Engineer: This site on the DUF3768 domain-containing protein from Alphaproteobacteria mixes oily side chains with charged ones. How does a nanobody cover such a surface without burying a charge unpaired?

The target sequence is: MDMTDHTNDSPMPKAQSERIRDLNDRFRRFELSGTHVATPSIINMGPQAVRDIMLAVASFDDFTADNDPYGEHDFGDITYNDQRIFWKIDYYNRDMSAGSEDPANPQLTTRVMTVFLASEY

The starting nanobody is: EVQLLESGGGEVQPGGSLRLSCAASGFTGTFDIMSWYRQAPGKQREWVSTISRSGRTFYAESVKGRFTISRDNAKNTLYLQMSSLRAEDTAVYYCAAHNLDFDEDEGYRINAKKYWGQGTLVTVKP

The predicted pose of the binder on its target:
């Protein structure tokens, strides 16, 4: 849903990509409902490493036009102990049977974040 | 028992400033994530600002440039410096804190244990 505001005398609503970005940023900080998972390779690094990795993901802000061309903040990479780690957010409908009809609408969307080694991509 | 206690609320004129504090007790570590939320009468609670353990800050668009979040990890205290206050900022302000946890038996799911304060009322006079 593109919410470019052509009909409102108040401050314009955010574009759909900006709304998705705001939701994704809050989600990866554990401030919205959804599922956060890590692969066995990440889990096997031990509890403190997992905590450090998830905090690095929550704090990640190195988005560029090359790595985030739609501005949704739905993918990124970090380095931890010389290992390249990816994270991504996927948008499903509420019953997890298909992609979300409107990722900018949390009432229609279940977010899943997956953290994994780059070698698992 | 972990408790979060907000303070610093009160009445203020439009354009004024207030500083909110949130003191944690019953927890000796450092919270991974601390946040402010607010709830105006008759409305749903909305996110205001977040600060990570490392000090990175995030703000809702409606408060950017007017509010500053900070934390003192040694005192386990979260702050919100509010300036240029408007009538729309009238709300009960809640402190929240999160610690991350995971359980291998849950299919590698990472969970956040969340704690909430009781709130402090901010009223910006019309």
């Amino acid at each position: 849903m593109d919410m470019t505001d052509h009909t409102n005398d108040s401050p314009m609503p955010k574009a759909q990509s900006e709304r998705i970005r705001d939701l994704n940023d809050r989600f990866r900080r554990f401030e919205l409902s959804g599922t956060h998972v890590a692969t066995p390779s990440i889990i096997n690094m031990g509890p403190q490493a997992v905590r450090d990795i998830m905090l690095a993901v929550a704090s990640f802000d190195d988005f560029t036009a090359d790595n985030d061309p739609y501005g949704e903040h739905d993918f990124g990479d970090i380095t931890y102990n010389d290992q390249r780690i990816f994270w991504k957010i996927d948008y499903y409908n509420r019953d997890m049977s298909a992609g979300s009809e409107d990722p900018a609408n949390p009432q229609l969307t279940t977010r899943v974040m997956t953290v994994f080694l780059a070698s698992e991509y | 028992e972990v408790q979060l206690l907000e303070s610093g609320g009160g009445e203020v004129q439009p354009g004024g400033s207030l500083r909110l504090s949130c003191a944690a007790s019953g927890f000796t570590g450092t919270f991974d994530i601390m946040s402010w939320y607010r709830q105006a009468p008759g409305k749903q609670r909305e996110w205001v600002s977040t600060i990570s353990r490392s000090g990175r800050t995030f703000y809702a668009e409606s408060v950017k440039g007017r509010f500053t979040i900070s934390r003192d990890n040694a005192k386990n205290t979260l702050y919100l410096q509010m300036s240029s206050l408007r009538a729309e900022d009238t709300a009960v302000y809640y402190c929240a804190a999160h610690n991350l946890d995971f359980d291998e038996d849950e299919g590698y799911r990472i969970n956040a244990k969340k704690y909430w304060g009781q709130g402090t009322l901010v009223t910006v006079k019309p």

Analyst: We can compare substitutions, each against the running best. All structures and outcomes here are computed predictions, and real binding may differ. Numbering runs sequentially along each chain, not by an antibody scheme.

Engineer: The first trial is p.Ser35Met. This CDR1 serine hydrogen-bonds to target Glu31.

Analyst: The variant is predicted to bind more weakly and is dropped. It has no reliable modelled placement, but methionine probably cannot replace the small hydroxyl's bond.

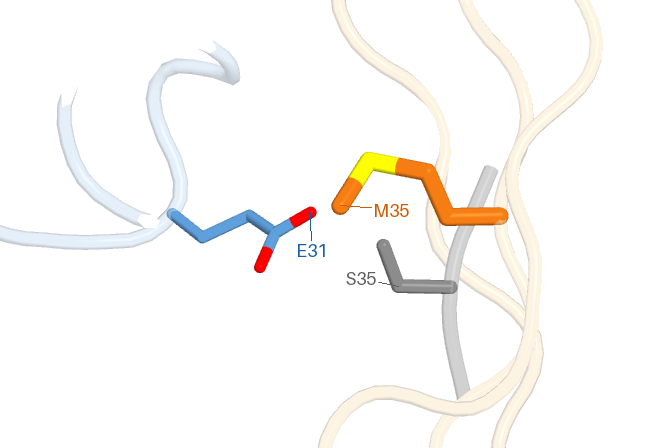
p.Ser35Met beside target Glu31, with the old side chain gray, the new one orange and target residues blue. Dashes in these pictures mark polar contacts in a single prediction; the text counts only contacts that most of the models share.

Engineer: What about p.Tyr108Phe in CDR3? Tyrosine touches target Ala38, Pro40 and Ile43, and its backbone hydrogen-bonds to that of Ala38.

Analyst: Predicted binding is about the same, so tyrosine stays. Phenylalanine keeps the backbone bond and the packing against Pro40 and Ile43, suggesting that the hydroxyl adds little.

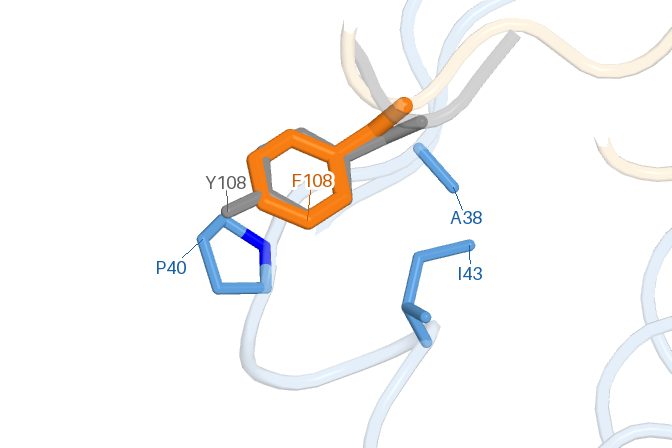
p.Tyr108Phe with target Ala38, Pro40 and Ile43.

Engineer: Next is p.Arg53Asp/p.Phe102Ile/p.Arg109Ser. In CDR2, Arg53 grazes target Arg51 and Leu55. In CDR3, Phe102 rests on target Ile43, Pro47 and Val50, while Arg109 brushes target Thr35, His36 and Val37.

Analyst: The calculation favors this combination, which becomes the running best. Asp53 grazes target Gln48, Ile102 meets Val50, and Ser109 brushes His36 and Val37. Binder Thr50 loses its hydrogen bond to target Glu31. Less repulsion near Arg51 may help, but no single substitution can take the credit.

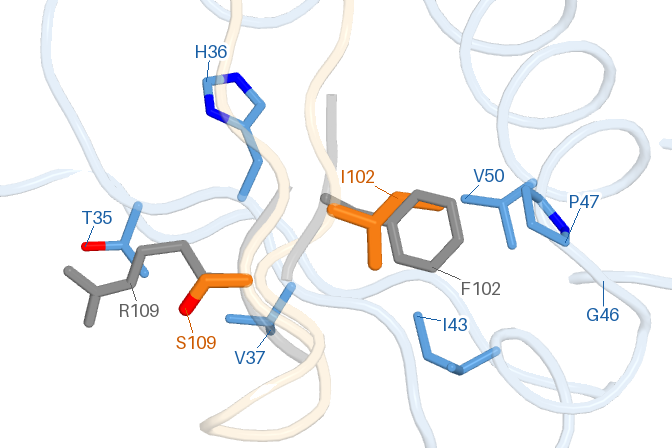
p.Phe102Ile/p.Arg109Ser with target residues including His36, Val37, Ile43 and Val50.

Engineer: And p.Ala112Met, where the CDR3 alanine sits against target Phe30?

Analyst: It is disfavored by the calculation, and alanine stays. Methionine still touches Phe30 but finds no new partner, so the space may suit only a small side chain.

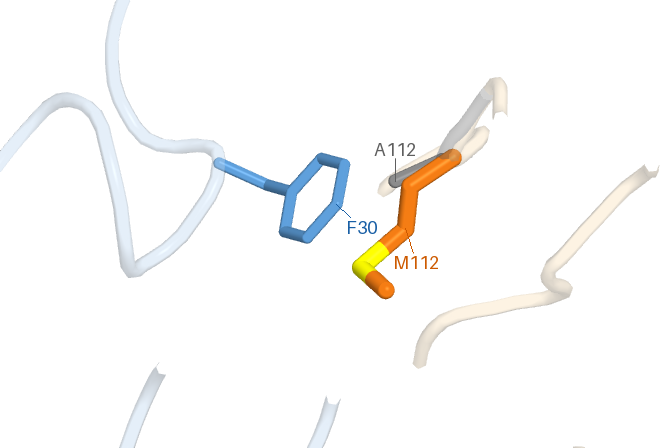
p.Ala112Met beside target Phe30.

Engineer: How does p.Tyr108Ala fare? The tyrosine now contacts target Ile43 and retains its backbone bond to target Ala38.

Analyst: The prediction hardly moves, and tyrosine is retained. Alanine makes the same bond and touches Ala38 and Ile43, so the backbone apparently matters more here than the ring.

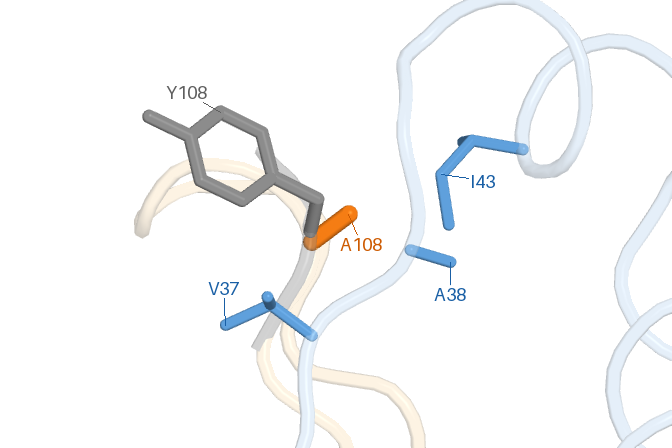
p.Tyr108Ala with target Val37, Ala38 and Ile43.

Engineer: Consider p.Arg56Tyr in CDR2. Arg56 bonds to target Ser59 and Asp61 in the starting design, but only skims target Asp52 and Tyr80 in the running best.

Analyst: This one is predicted to bind more weakly and is set aside. Tyrosine holds no lasting contact with the target; perhaps its rigid ring fits poorly.

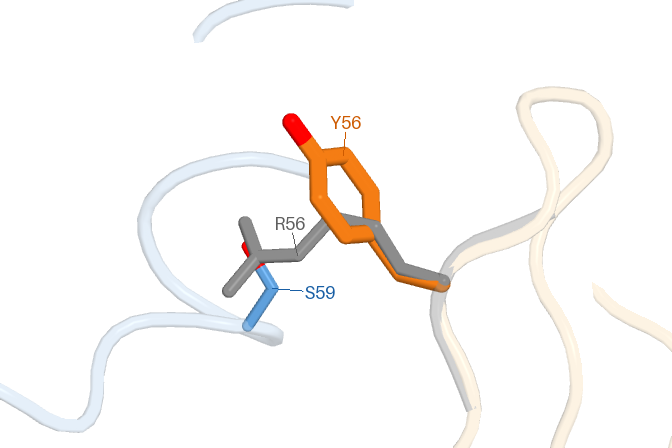
p.Arg56Tyr near target Ser59, with the old binder laid onto the new pose.

Engineer: What of p.Glu106Tyr? That CDR3 glutamate has no consistent partner on the target.

Analyst: Predicted binding is essentially unchanged, as is the running best. Tyrosine finds no partner either, so the position probably lies outside the interface.

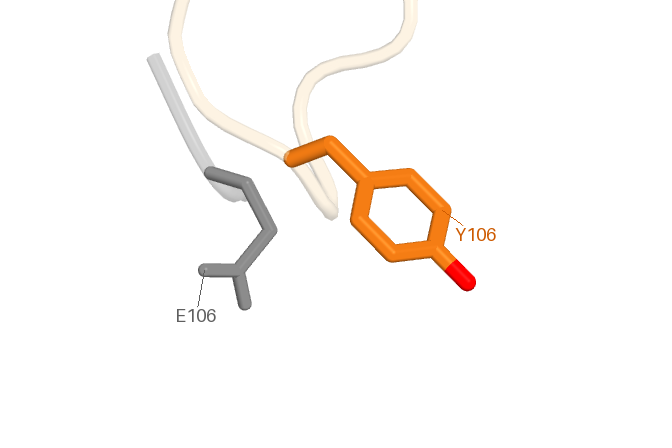
p.Glu106Tyr, with no target residue near enough to draw.

Engineer: Back at Arg56, on the fringe of target Asp52 and Tyr80, what does p.Arg56Leu do?

Analyst: The calculation has no real preference, so arginine remains. Leucine lightly touches target Asp52 and Leu55. Binder Ile102 gains contact with target Ile43, while binder Ile33 loses Leu55. The positive charge seems dispensable in this background.

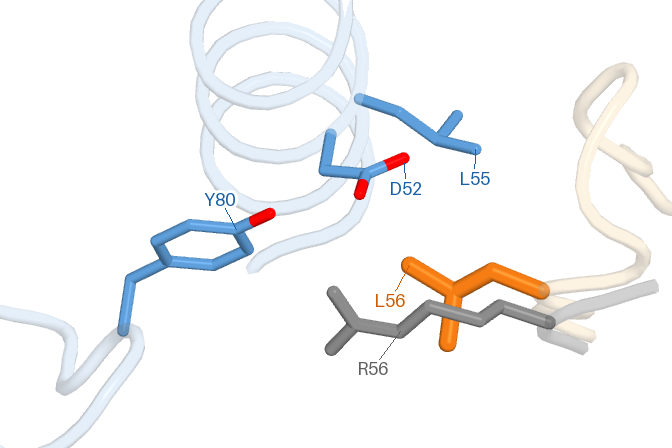
p.Arg56Leu with target Asp52, Leu55 and Tyr80.

Engineer: And p.Arg56Trp, replacing the same loosely engaged arginine?

Analyst: Weaker binding is predicted, and it is not kept. Tryptophan does lie against target Ala56 and Tyr80, so contacts alone don't explain the result. With tyrosine also disfavored and leucine tolerated, bulky rings may be the trouble.

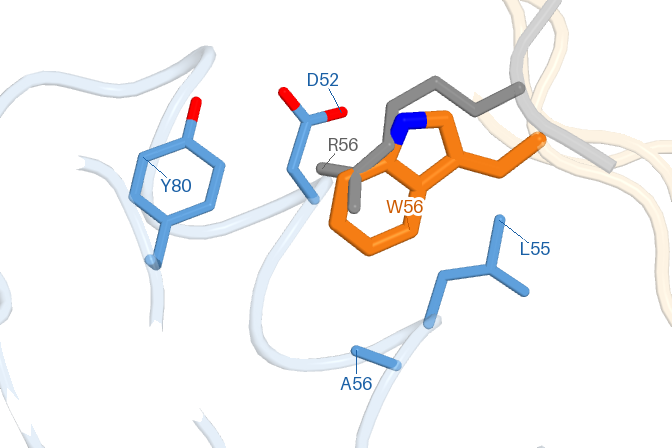
p.Arg56Trp with target Asp52, Leu55, Ala56 and Tyr80.

Engineer: In CDR1, Asp32 leans on target Arg51 and forms a salt bridge with it. What follows from p.Asp32Gly?

Analyst: The calculation disfavors it, so aspartate stays. Glycine scarcely reaches Arg51, although binder Ile102 picks up target Ile43. The lost charge pair is the likely cost, possibly along with a looser loop.

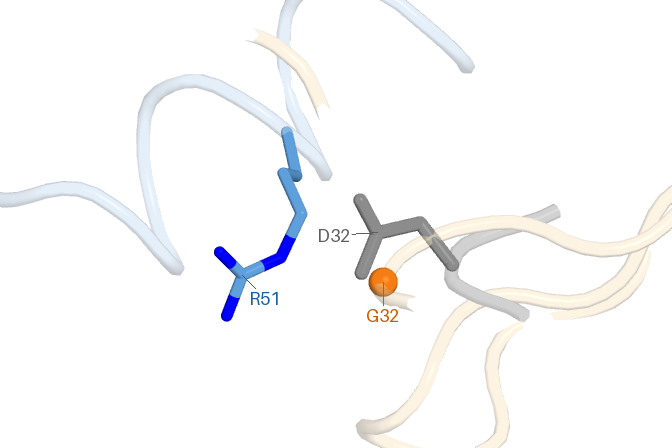
p.Asp32Gly beside target Arg51.

Engineer: Then comes p.Phe58Tyr. This CDR2 ring lies on target helix residues Leu55, Ala56 and Ser59.

Analyst: The variant is predicted to bind more tightly and becomes the running best. Tyrosine keeps those contacts, binder Arg56 now packs and forms a salt bridge with target Asp52, and binder Ile102 reaches target Ile43. The hydroxyl has no evident bonding partner, so the benefit may come from a subtle reseating.

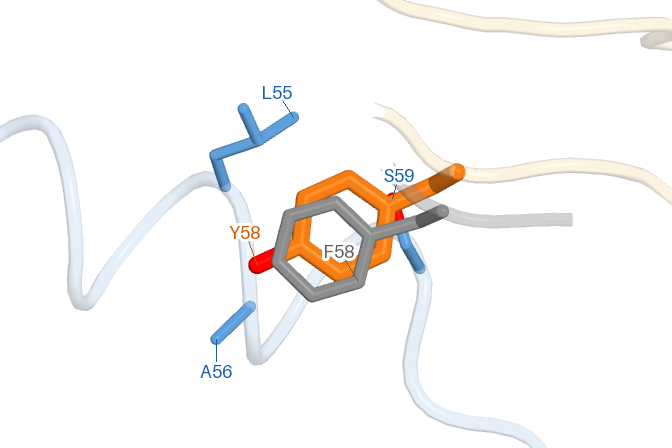
p.Phe58Tyr with target Leu55, Ala56 and Ser59.

Engineer: What about p.Ser54Lys? The CDR2 serine makes glancing contact with target Gln48 and Asp52.

Analyst: It is strongly disfavored by the calculation and is discarded. Lysine only grazes Gln48, and binder Arg56 loses its hold on Asp52. Binder Ile102 trades target Ile43 for Pro47, and binder Ile110 gains target Val50. A long, positive side chain near Arg56 may unsettle the pose.

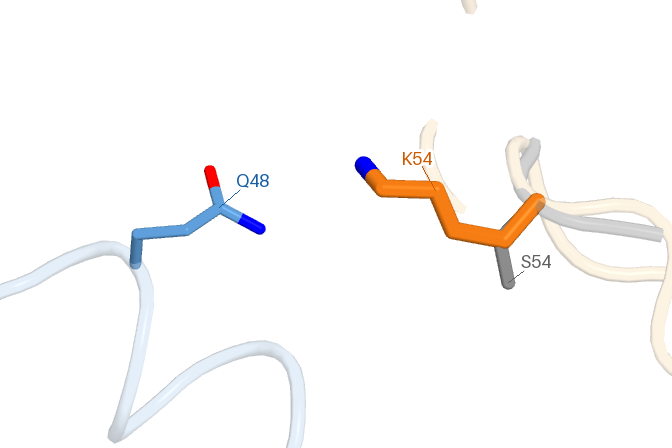
p.Ser54Lys near target Gln48, with the old binder superimposed on the new pose.

Engineer: Now p.Ile110Asn. This CDR3 isoleucine nestles against target Phe30 and Met54, and pairs backbone to backbone with target His36.

Analyst: The prediction is for much weaker binding, so isoleucine stays. No dependable pose emerges, but a polar amide presumably suits that oily patch badly.

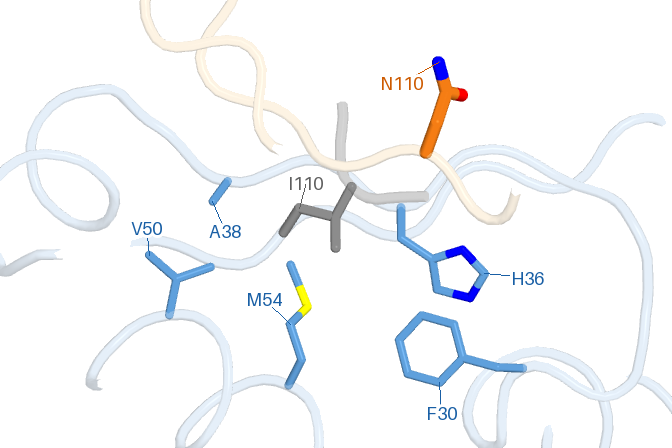
p.Ile110Asn with target Phe30, His36, Ala38, Via50 and Met54.

Engineer: And p.Ile110Pro, starting from those same contacts?

Analyst: It too is predicted to bind far more weakly and is dropped. Its placement is uncertain. Proline lacks a backbone NH and could disrupt pairing with the target strand, besides giving up isoleucine's packing.

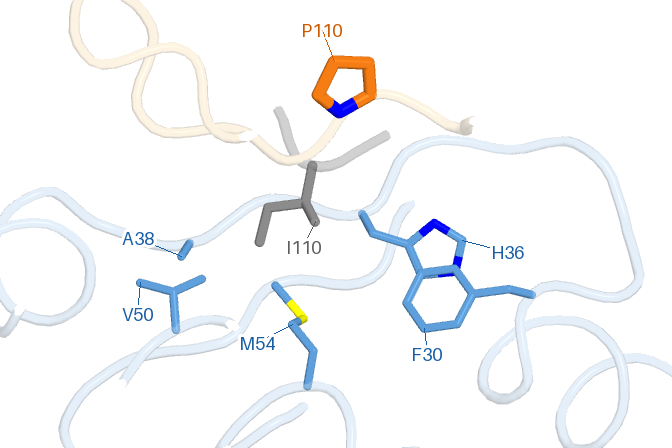
p.Ile110Pro with target Phe30, His36, Ala38, Val50 and Met54.

Engineer: What happens with p.His98Leu? The CDR3 histidine makes no persistent contact with the target.

Analyst: The calculation favors it, and it is carried forward. Leucine settles against target Phe30, plausibly extending the hydrophobic cover there. Binder Asp53 also gains a hydrogen bond to target Gln48 and a salt bridge with target Arg51, while binder Ser54 hydrogen-bonds to target Asp52.

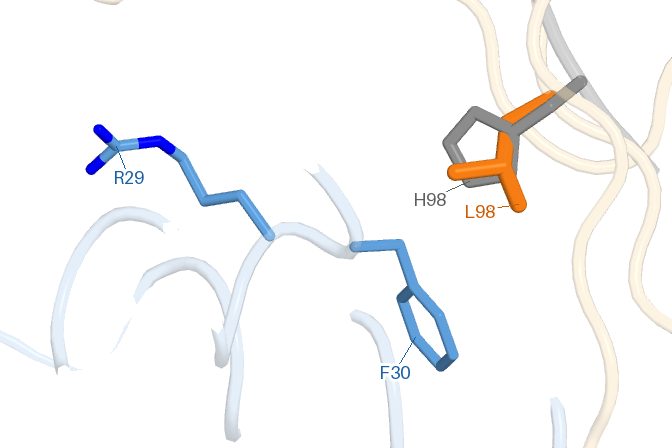
p.His98Leu with target Arg29 and Phe30.

Engineer: Which design ranks highest overall?

Analyst: The one carrying p.Arg53Asp/p.Phe58Tyr/p.His98Leu/p.Phe102Ile/p.Arg109Ser. It is predicted to bind far more tightly than the start, with a confidently modelled interface.

Its sequence is: EVQLLESGGGEVQPGGSLRLSCAASGFTGTFDIMSWYRQAPGKQREWVSTISDSGRTYYAESVKGRFTISRDNAKNTLYLQMSSLRAEDTAVYYCAALNLDIDEDEGYSINAKKYWGQGTLVTVKP

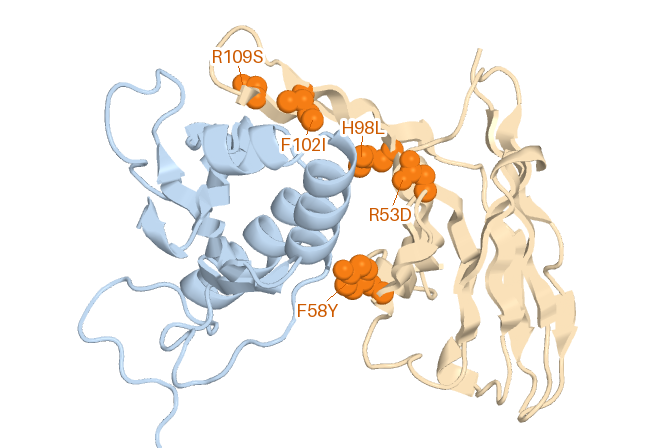
The whole final complex, with the target pale blue, the binder pale orange and side chains that differ from the start as orange spheres.

Engineer: So what does this target want from a binder?

Analyst: The predictions favor a hydrophobic CDR3 around target Phe30 and Met54, supplied by binder Leu98, Leu100, Ile110 and a small Ala112. Binder positions 108 and 110 also pair through their backbones with target Ala38 and His36. The side chains at 106 and 108 tolerate the changes tried.

Along the target helix, the favored design matches charges: binder Asp32 and Asp53 meet target Arg51, though Asp53 is never tested alone, and binder Ser54 and Arg56 meet target Asp52. Tyrosine is preferred to phenylalanine at binder position 58.

On the binder, the predictions argue against methionine at 35 or 112, bulky rings at 56 and glycine at 32, and most strongly against lysine at 54 and asparagine or proline at 110.